Side-chain substitutions in a minibinder for secondary thiamine-phosphate synthase

The target is a secondary thiamine-phosphate synthase enzyme from Candidatus Gottesmanbacteria, or possibly one domain of it. The site spans the exposed face of a helix and several neighboring loops.

Target sequence: MQILEIPTKGYSDIVEITTAVADIVSKSKIKNGLCHLFVIGSTASLTTCENDANIFDDIREVLEKIIPYKNNWRHHKTWNDDNGAAHIRASLLGPDLTIPISNGQLILGTWQSIILIDCDTSSRNRKIAVTIIPEMK

Starting minibinder, 63 residues: GLEERLRSAEEHRASTVAQAEEVIGKIEADPEGSPALRGNLSRLQEKISDLSRHIEELRRAMQ

Predicted structure:
């Protein structure tokens, strides 16, 4: 297991991390298996998307429409902070991905990129656990 | 409009080229340990090819 550290800007900042993950998989020397990613934090998520600024803007617009940052979320009562939407967004999007490895390569579509979404309300250094699981022979 | 679509596609291609250059640098730093990086580069090169074709189509539509 390796820790990948990614600086983020908050407010559903979307950071494309495919190259960083491919570098880890290359160095593992694993030819066939699974690459498991887990973001360590309750206010960040992982998914796949086309690496396109227009689609990233659309994602943020949809998230704001459904889960607005400025809303009277009940979480504000727990810690007296304004990041209730951050937790909700991260929980609905999910914290992990599993990507197949075949012939030493991540099995991704041409337009399919690995993205980290930082849903929190401030800049952070996000930690992602990357675990390579070899295929059983 | 077509002009905004062309500018957006050109920016996307330039960003993809920059990513491909980064991946090439990583491969050169560790040539033996780079099969996933080579796969990533192959995908980026295909993406650049598709974007180039799309840009040419937009330019023709603006004539």
């Amino acid at each position: 297991m390796q820790i990948l550290e990614i600086p983020t800007k908050g407010y559903s900042d979307i950071v494309e991390i495919t190259t960083a993950v491919a570098d880890i998989v290359s160095k593992s020397k694993i030819k066939n298996g699974l690459c498991h990613l887990f973001v360590i934090g309750s206010t960040a998520s992982l998914t796949t998307c086309e690496n396109d600024a227009n689609i990233f803007d659309d994602i943020r617009e949809v998230l704001e429409k459904i889960i607005p940052y400025k809303n009277n979320w009940r979480h504000h009562k727990t810690w007296n902070d304004d990041n209730g939407a951050a937790h909700i967004r991260a929980s609905l999007l999910g914290p992990d991905l599993t990507i197949p490895i075949s012939n030493g390569q991540l099995i991704l579509g041409t337009w399919q990129s690995i993205i980290l979404i930082d849903c929190d309300t401030s800049s952070r250094n996000r930690k992602i656990a990357v675990t390579i699981i070899p295929e059983m022979k | 409009g077509l002009e905004e679509r062309l500018r957006s596609a050109e920016e996307h291609r330039a960003s993809t080229v920059a990513q491909a250059e980064e991946v090439i640098g990583k491969i050169e730093a560790d040539p033996e340990g780079s099969p996933a990086l080579r796969g990533n580069l192959s995908r980026l090169q295909e993406k650049i090819s598709d974007l180039s074709r799309h840009i040419e189509e937009l330019r023709r539509a603006m004539q």

The binder approaches with two helices. On the first, S8 and H12 reach the target around N51 to N54, V23 rests against target T19, and K26 forms a salt bridge with target D23. At the start of the second, P35, A36 and L37 meet the target helix and the loop at target G104. Farther along, binder N40 hydrogen bonds to target T19, while binder R43, E46, K47 and D50 line the target loop around T110 and W111.

All structures and outcomes here are computed rather than measured, with each effect judged by comparing predicted interfaces. Each trial makes a substitution in the working design, the best binder so far, and is compared with it.

Trial 1, A36L, is predicted to destabilize the complex. Binder A36 nestles against target A22, V25 and S26, and its backbone hydrogen bonds to target S26 and G104. The leucine variant cannot be placed reliably, so its contacts are unknown. Plausibly, the larger side chain prevents the close approach those backbone bonds need.

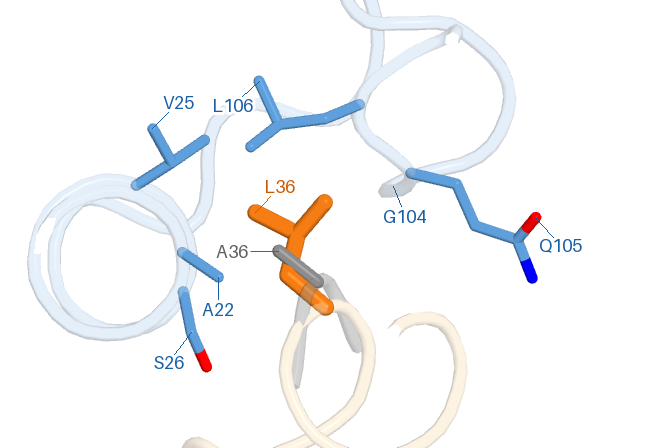
A36L beside target A22, V25, S26 and G104, with the old side chain gray, the new one orange and target residues blue. Each close-up shows one of several predicted models, with close polar atoms joined by dashes; a bond that most other predictions lack is treated as absent in the text.

Trial 2 makes A36M, and the modelled interaction gets weaker. Methionine is unbranched and can bend into spaces that exclude leucine, yet it also leaves the binder's position uncertain. Flexibility apparently cannot make up for extra volume where alanine meets the target helix.

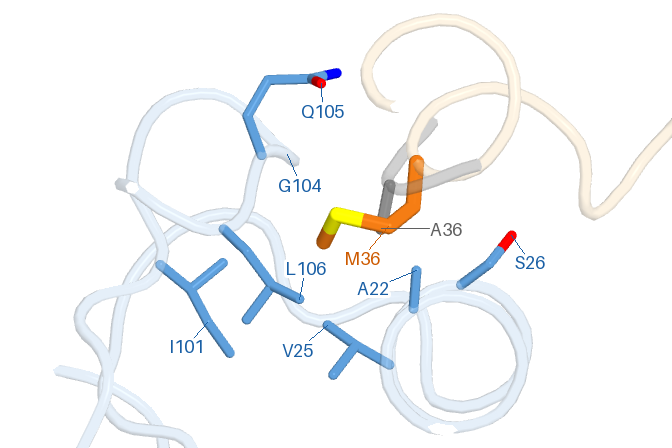
A36M with target A22, V25, S26, I101 and G104.

In trial 3, A36V is disfavored by the calculation. Valine adds just two methyl groups to alanine, but it branches right beside the backbone and is less suited to a helix. Either property could disturb the fit against target V25 and S26, though there is no dependable arrangement to inspect. Alanine stays.

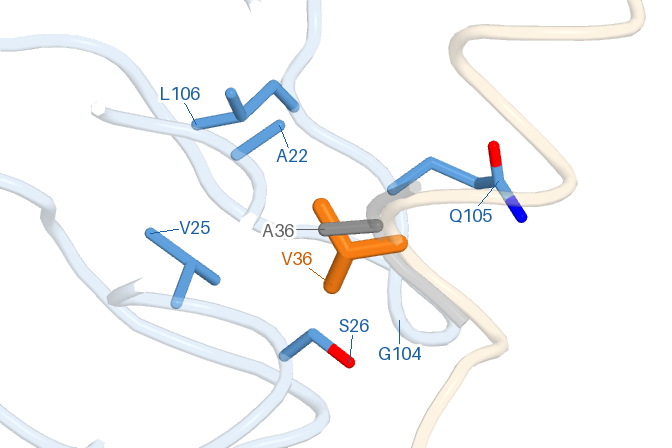
A36V among target A22, V25, S26 and G104.

Trial 4, S34L, weakens the modelled interaction. Binder S34 only grazes target S26, and the variant has no trustworthy placement, so contacts do not explain the loss. Serine often caps the beginning of a helix, and here it may help shape the turn that presents binder A36.

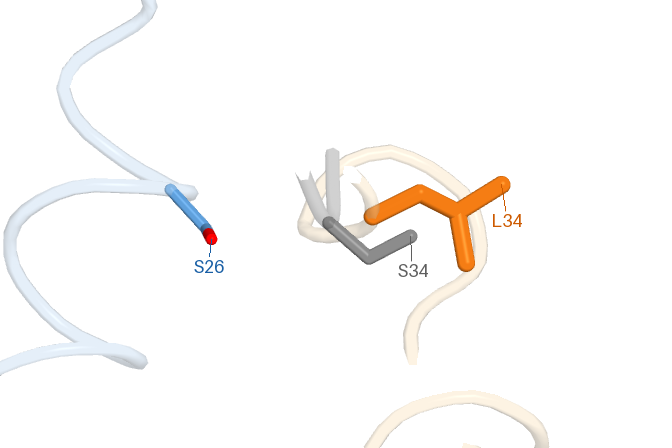
S34L near target S26.

Trial 5 introduces K26L, with little change in predicted stability. On the binder's first helix, lysine lies against target T19 and D23 and pairs with the latter's negative charge. Leucine keeps just a light touch on target T19. The salt bridge thus seems dispensable, as those exposed to water often are, but without a gain the working design keeps lysine.

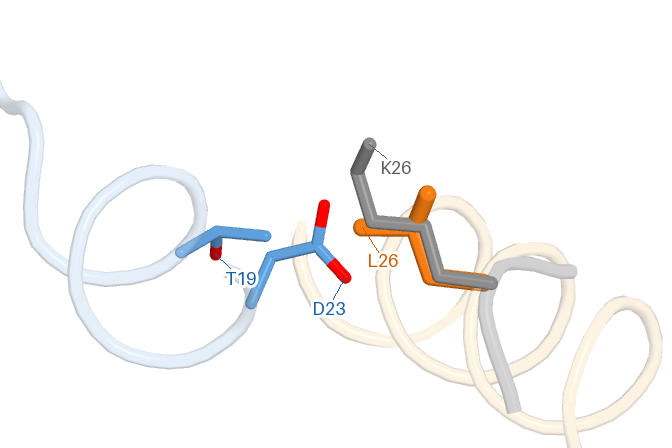
K26L opposite target T19 and D23.

With K47G in trial 6, the modelled interaction stays about the same. Most of the lysine's contact with target T110 and W111 disappears, while binder R43 gains a hydrogen bond to the backbone of target T110. That bond may offset the lost packing. The substitution is not kept.

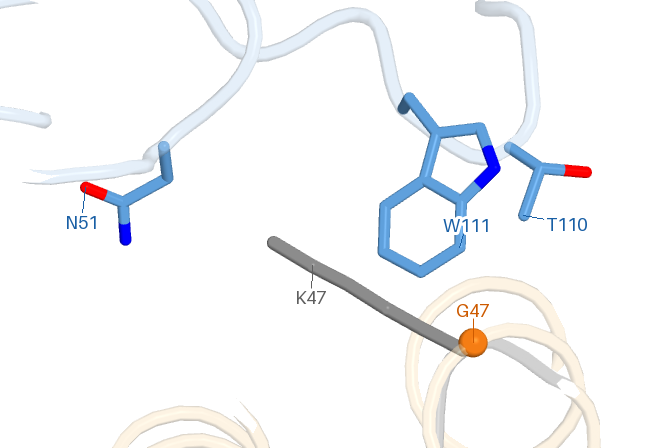
K47G with target N51, T110 and W111.

Trial 7, D50N, is neither favored nor disfavored by the calculation. Aspartate and asparagine have similar shapes, and both rest against target W111 from the binder's second helix. The negative charge appears to matter little to this contact, and D50 remains in the binder.

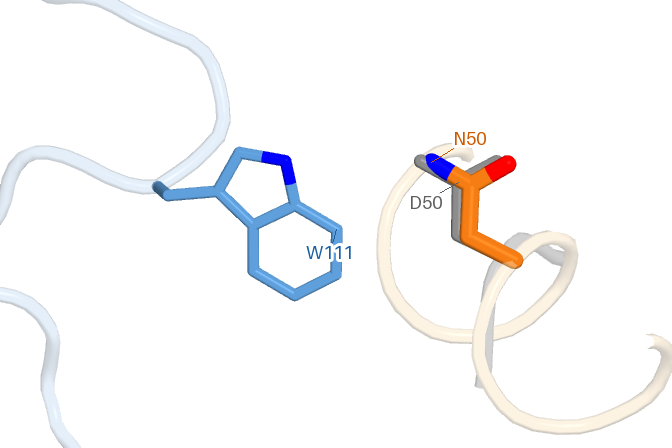
D50N beside target W111.

In trial 8, G33Q leaves predicted stability essentially unchanged. Binder G33 lies in the loop between the helices, at the fringe of target S26, K27 and K29. Glutamine is long enough to lean on target K29, but an added contact need not bring a net benefit, and it is not carried forward.

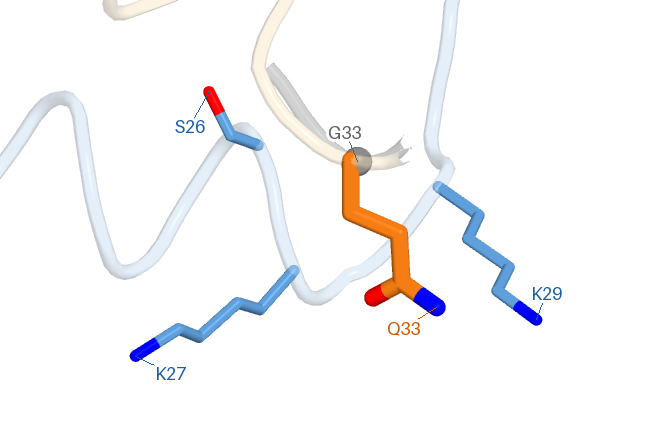
G33Q near target S26, K27 and K29.

Trial 9, G33N, is predicted to stabilize the complex. Like glycine, asparagine only skims target S26, K27 and K29, so local contacts offer no explanation. Elsewhere, binder R43 gains a hydrogen bond to the backbone of target L106. Asparagine tolerates many of the turn shapes that glycine adopts while being less flexible, so it may settle the loop and the following helix. G33N enters the working design.

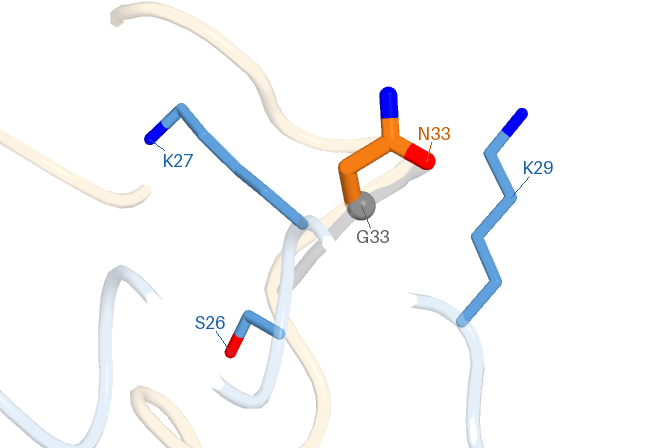
G33N alongside target S26, K27 and K29.

Trial 10 makes A36W, and the modelled interaction gets far weaker. The largest side chain now replaces the methyl group tucked against target A22, V25 and S26, and no reliable bound arrangement emerges. Taken with leucine, methionine and valine, this suggests a tight limit on size.

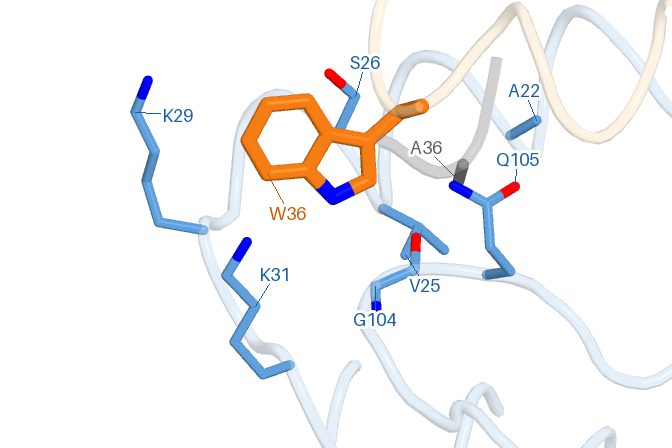
A36W with target A22, V25, S26, K29 and G104.

The calculation strongly disfavors S34D, the substitution in trial 11. Serine has little contact with target S26 to lose, and the variant's placement is uncertain. Aspartate can also cap helices, so capping alone is an incomplete account of this position. The results with both leucine and aspartate suggest that the turn suits a small, uncharged residue.

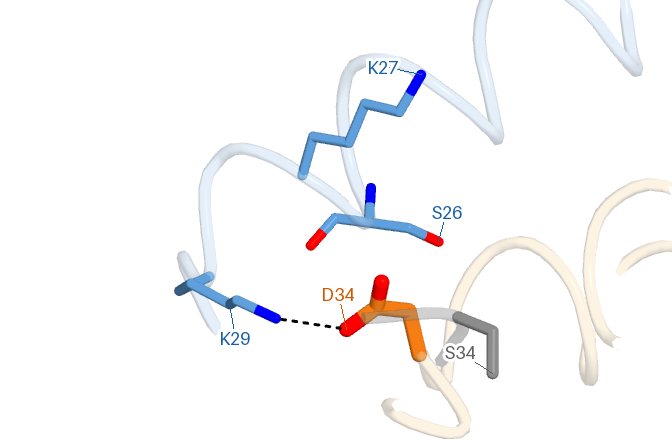
S34D near target S26, K27 and K29.

Trial 12, V23H, is predicted to destabilize the complex. Histidine touches target T19 from the first helix just as valine does, but its neighbors shift. Binder N40 loses its hydrogen bond to target T19, binder E22 moves against that threonine, and binder R43 trades its bond to the target backbone at L106 for bonds at G109 and T110. The larger, polar ring may unsettle the fit around the threonine. Valine stays.

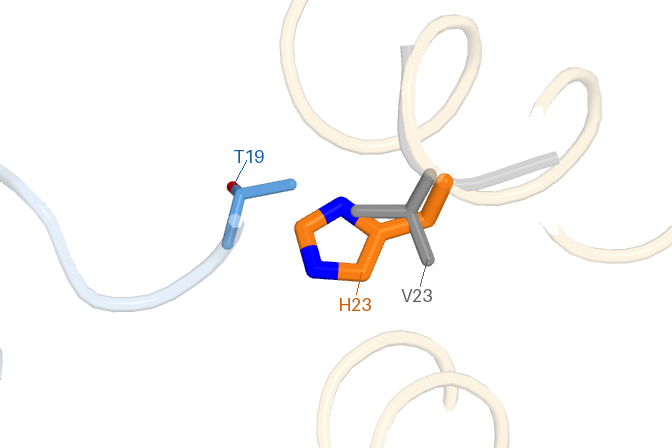
V23H beside target T19.

In trial 13, P35H makes no clear difference to the modelled interaction. In the working design, proline sits against target S26 and G104. Histidine keeps the G104 contact and hydrogen bonds to the backbone of target N103, while its own backbone bonds to target S26. Binder R43, however, loses its bond to target L106. The gains and losses may cancel, and proline is retained.

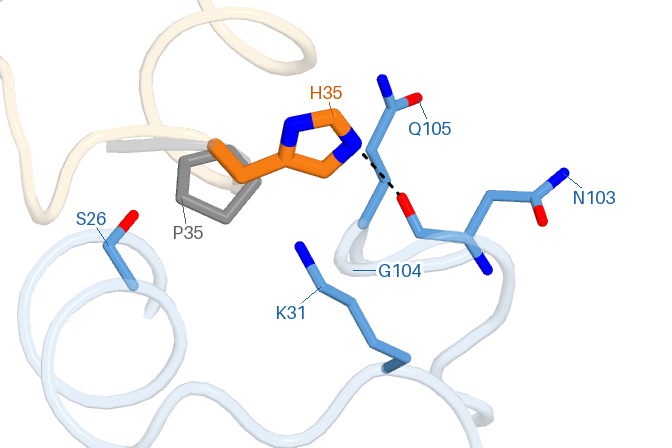
P35H with target S26, N103 and G104.

Trial 14 brings in L37H, and predicted stability holds roughly level. Leucine lies against target A22 and D23. Histidine preserves these contacts, reaches target T19, and hydrogen bonds to target D23, though the backbone bond to target S26 goes. Binder K26 also loses its salt bridge, and binder V23 and A36 lose packing against target T19 and S26, respectively. Contacts seem to be exchanged without a net gain, so leucine stays.

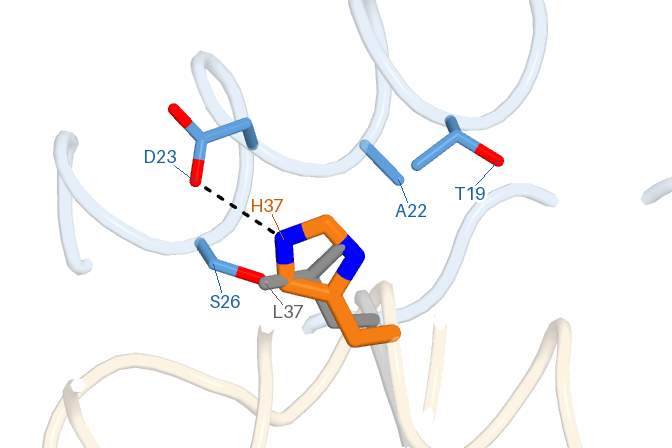
L37H facing target T19, A22, D23 and S26.

With N40L in trial 15, the modelled interaction gets stronger. Asparagine's hydrogen bond to target T19 gives way to leucine packing against target T18 and T19. On the binder's first helix, Q19 now hydrogen bonds to target T19, E22 touches the same residue, and H12 reaches target E50. Threonine carries both a methyl and a hydroxyl group, so leucine plausibly covers the nonpolar surface while glutamine satisfies the polar part. N40L joins G33N in the working design.

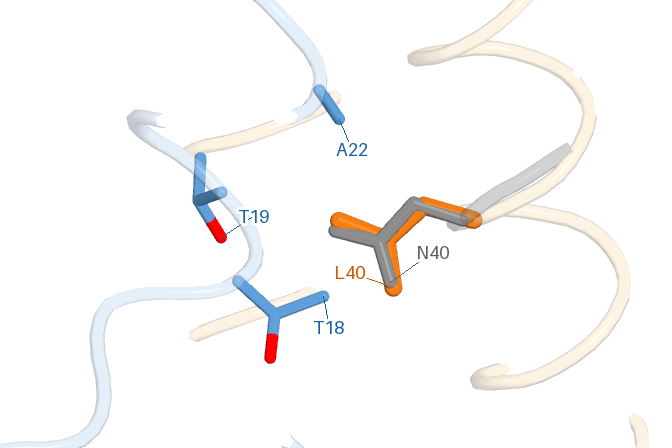
N40L beside target T18, T19 and A22.

Trial 16, K47R, is favored by the calculation. At this stage, lysine lies along target T110 and W111 and hydrogen bonds to the T110 backbone. Arginine retains all of this and adds a hydrogen bond to target S113. Since glycine was tolerated earlier, lysine may have contributed little, whereas arginine's longer reach and broad guanidinium group probably tie the loop and adjoining strand to the binder more effectively. K47R is carried forward.

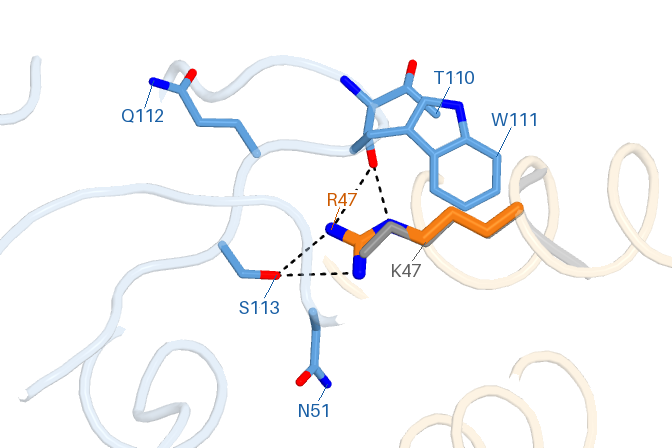
K47R with target T110, W111, Q112 and S113.

In trial 17, P35V has no appreciable effect on predicted stability. Valine stays against target G104 but gives up proline's contact with target S26. Binder L37 takes over that contact, and binder N33 now touches target K27 and hydrogen bonds to target K29. As with histidine, this corner seems able to rearrange at little cost. The working design keeps proline.

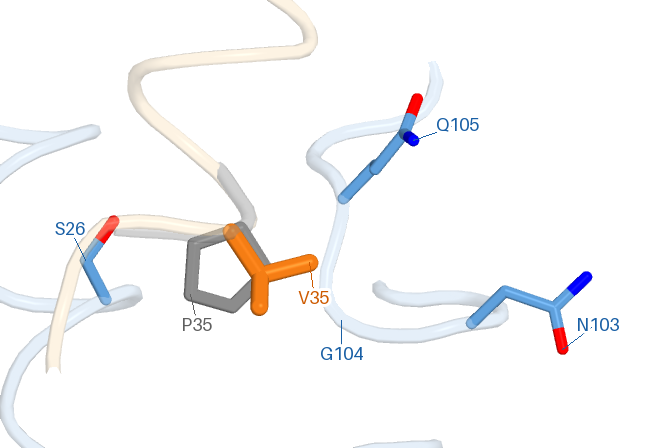
P35V near target S26, N103, G104 and Q105.

Trial 18, K26G, is predicted to destabilize the complex. Glycine makes no lasting contact with the target, giving up both the packing against target T19 and D23 and the salt bridge. Leucine also lacked the bridge and was tolerated, albeit in an earlier working design. The likelier cause is therefore the loss of the whole side chain, or glycine's tendency to loosen a helix.

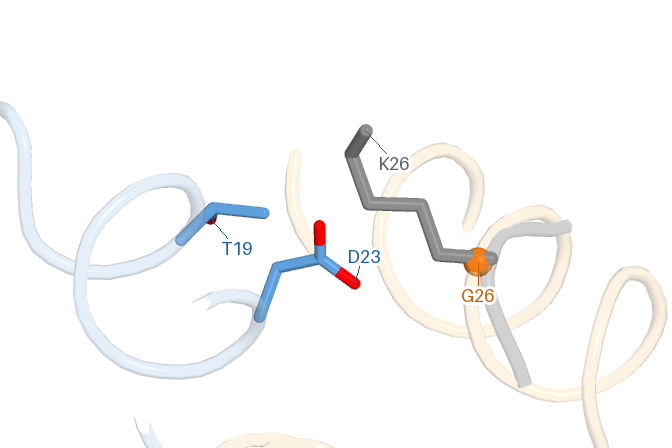
K26G opposite target T19 and D23.

Trial 19 makes N33W, which weakens the modelled interaction. Where asparagine merely brushes target S26, K27 and K29, tryptophan lies against target K29 and K31. Contact with target S26 also passes from binder P35 to binder L37. Together with glutamine's neutral result, this suggests that loop shape matters more here than reaching the target's lysines. Asparagine stays.

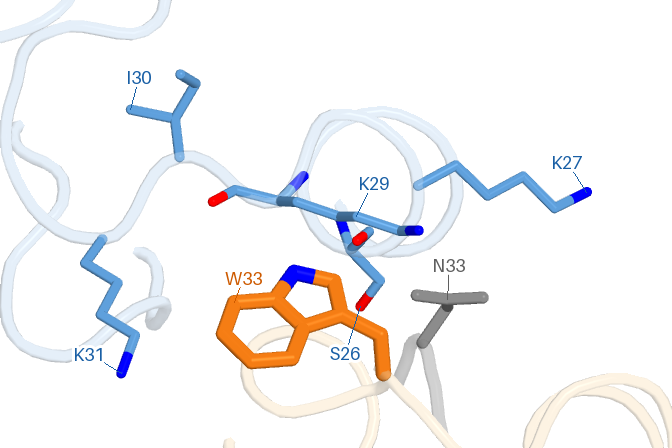
N33W with target S26, K27, K29 and K31.

The best design overall is G33N+N40L+K47R. Its interface is predicted with confidence, and the calculation favors it over the starting binder by a large margin.

Final sequence: GLEERLRSAEEHRASTVAQAEEVIGKIEADPENSPALRGLLSRLQERISDLSRHIEELRRAMQ

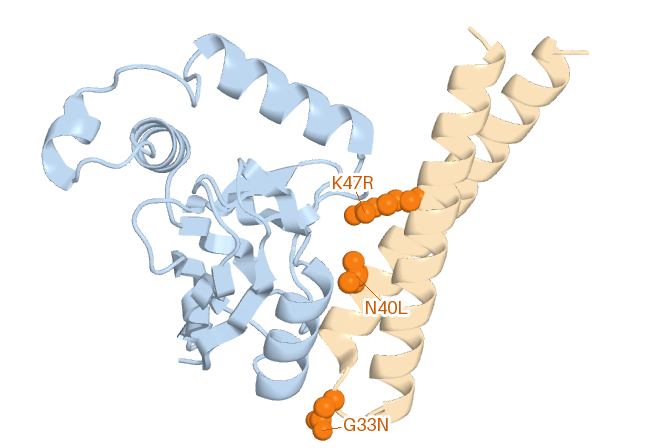
The whole final complex, with the target pale blue, the binder pale orange and the side chains that differ from the start as orange spheres.

Against this target, the predictions favor a binder whose second helix begins very close to target A22, V25, S26 and G104. That means alanine at binder position 36, with its backbone free to hydrogen bond, supported by serine at 34 and asparagine in the loop at 33. Farther along, they favor leucine at binder position 40 to cover target T18 and T19, and arginine at 47 to span target T110, W111 and S113. Binder R43, E46, D50 and L51 complete the contact with that loop region, while binder S8 and H12 meet the target between E50 and N54, though of these only position 50 is varied.

On the binder's first helix, the predictions prefer valine to histidine at 23, and a substantial, helix-friendly side chain such as lysine or leucine at 26. Binder positions 35, 37 and 50 tolerate the alternatives tried. The changes to avoid, by the same predictions, are anything larger than alanine at 36, leucine or aspartate at 34, tryptophan at 33, histidine at 23 and glycine at 26.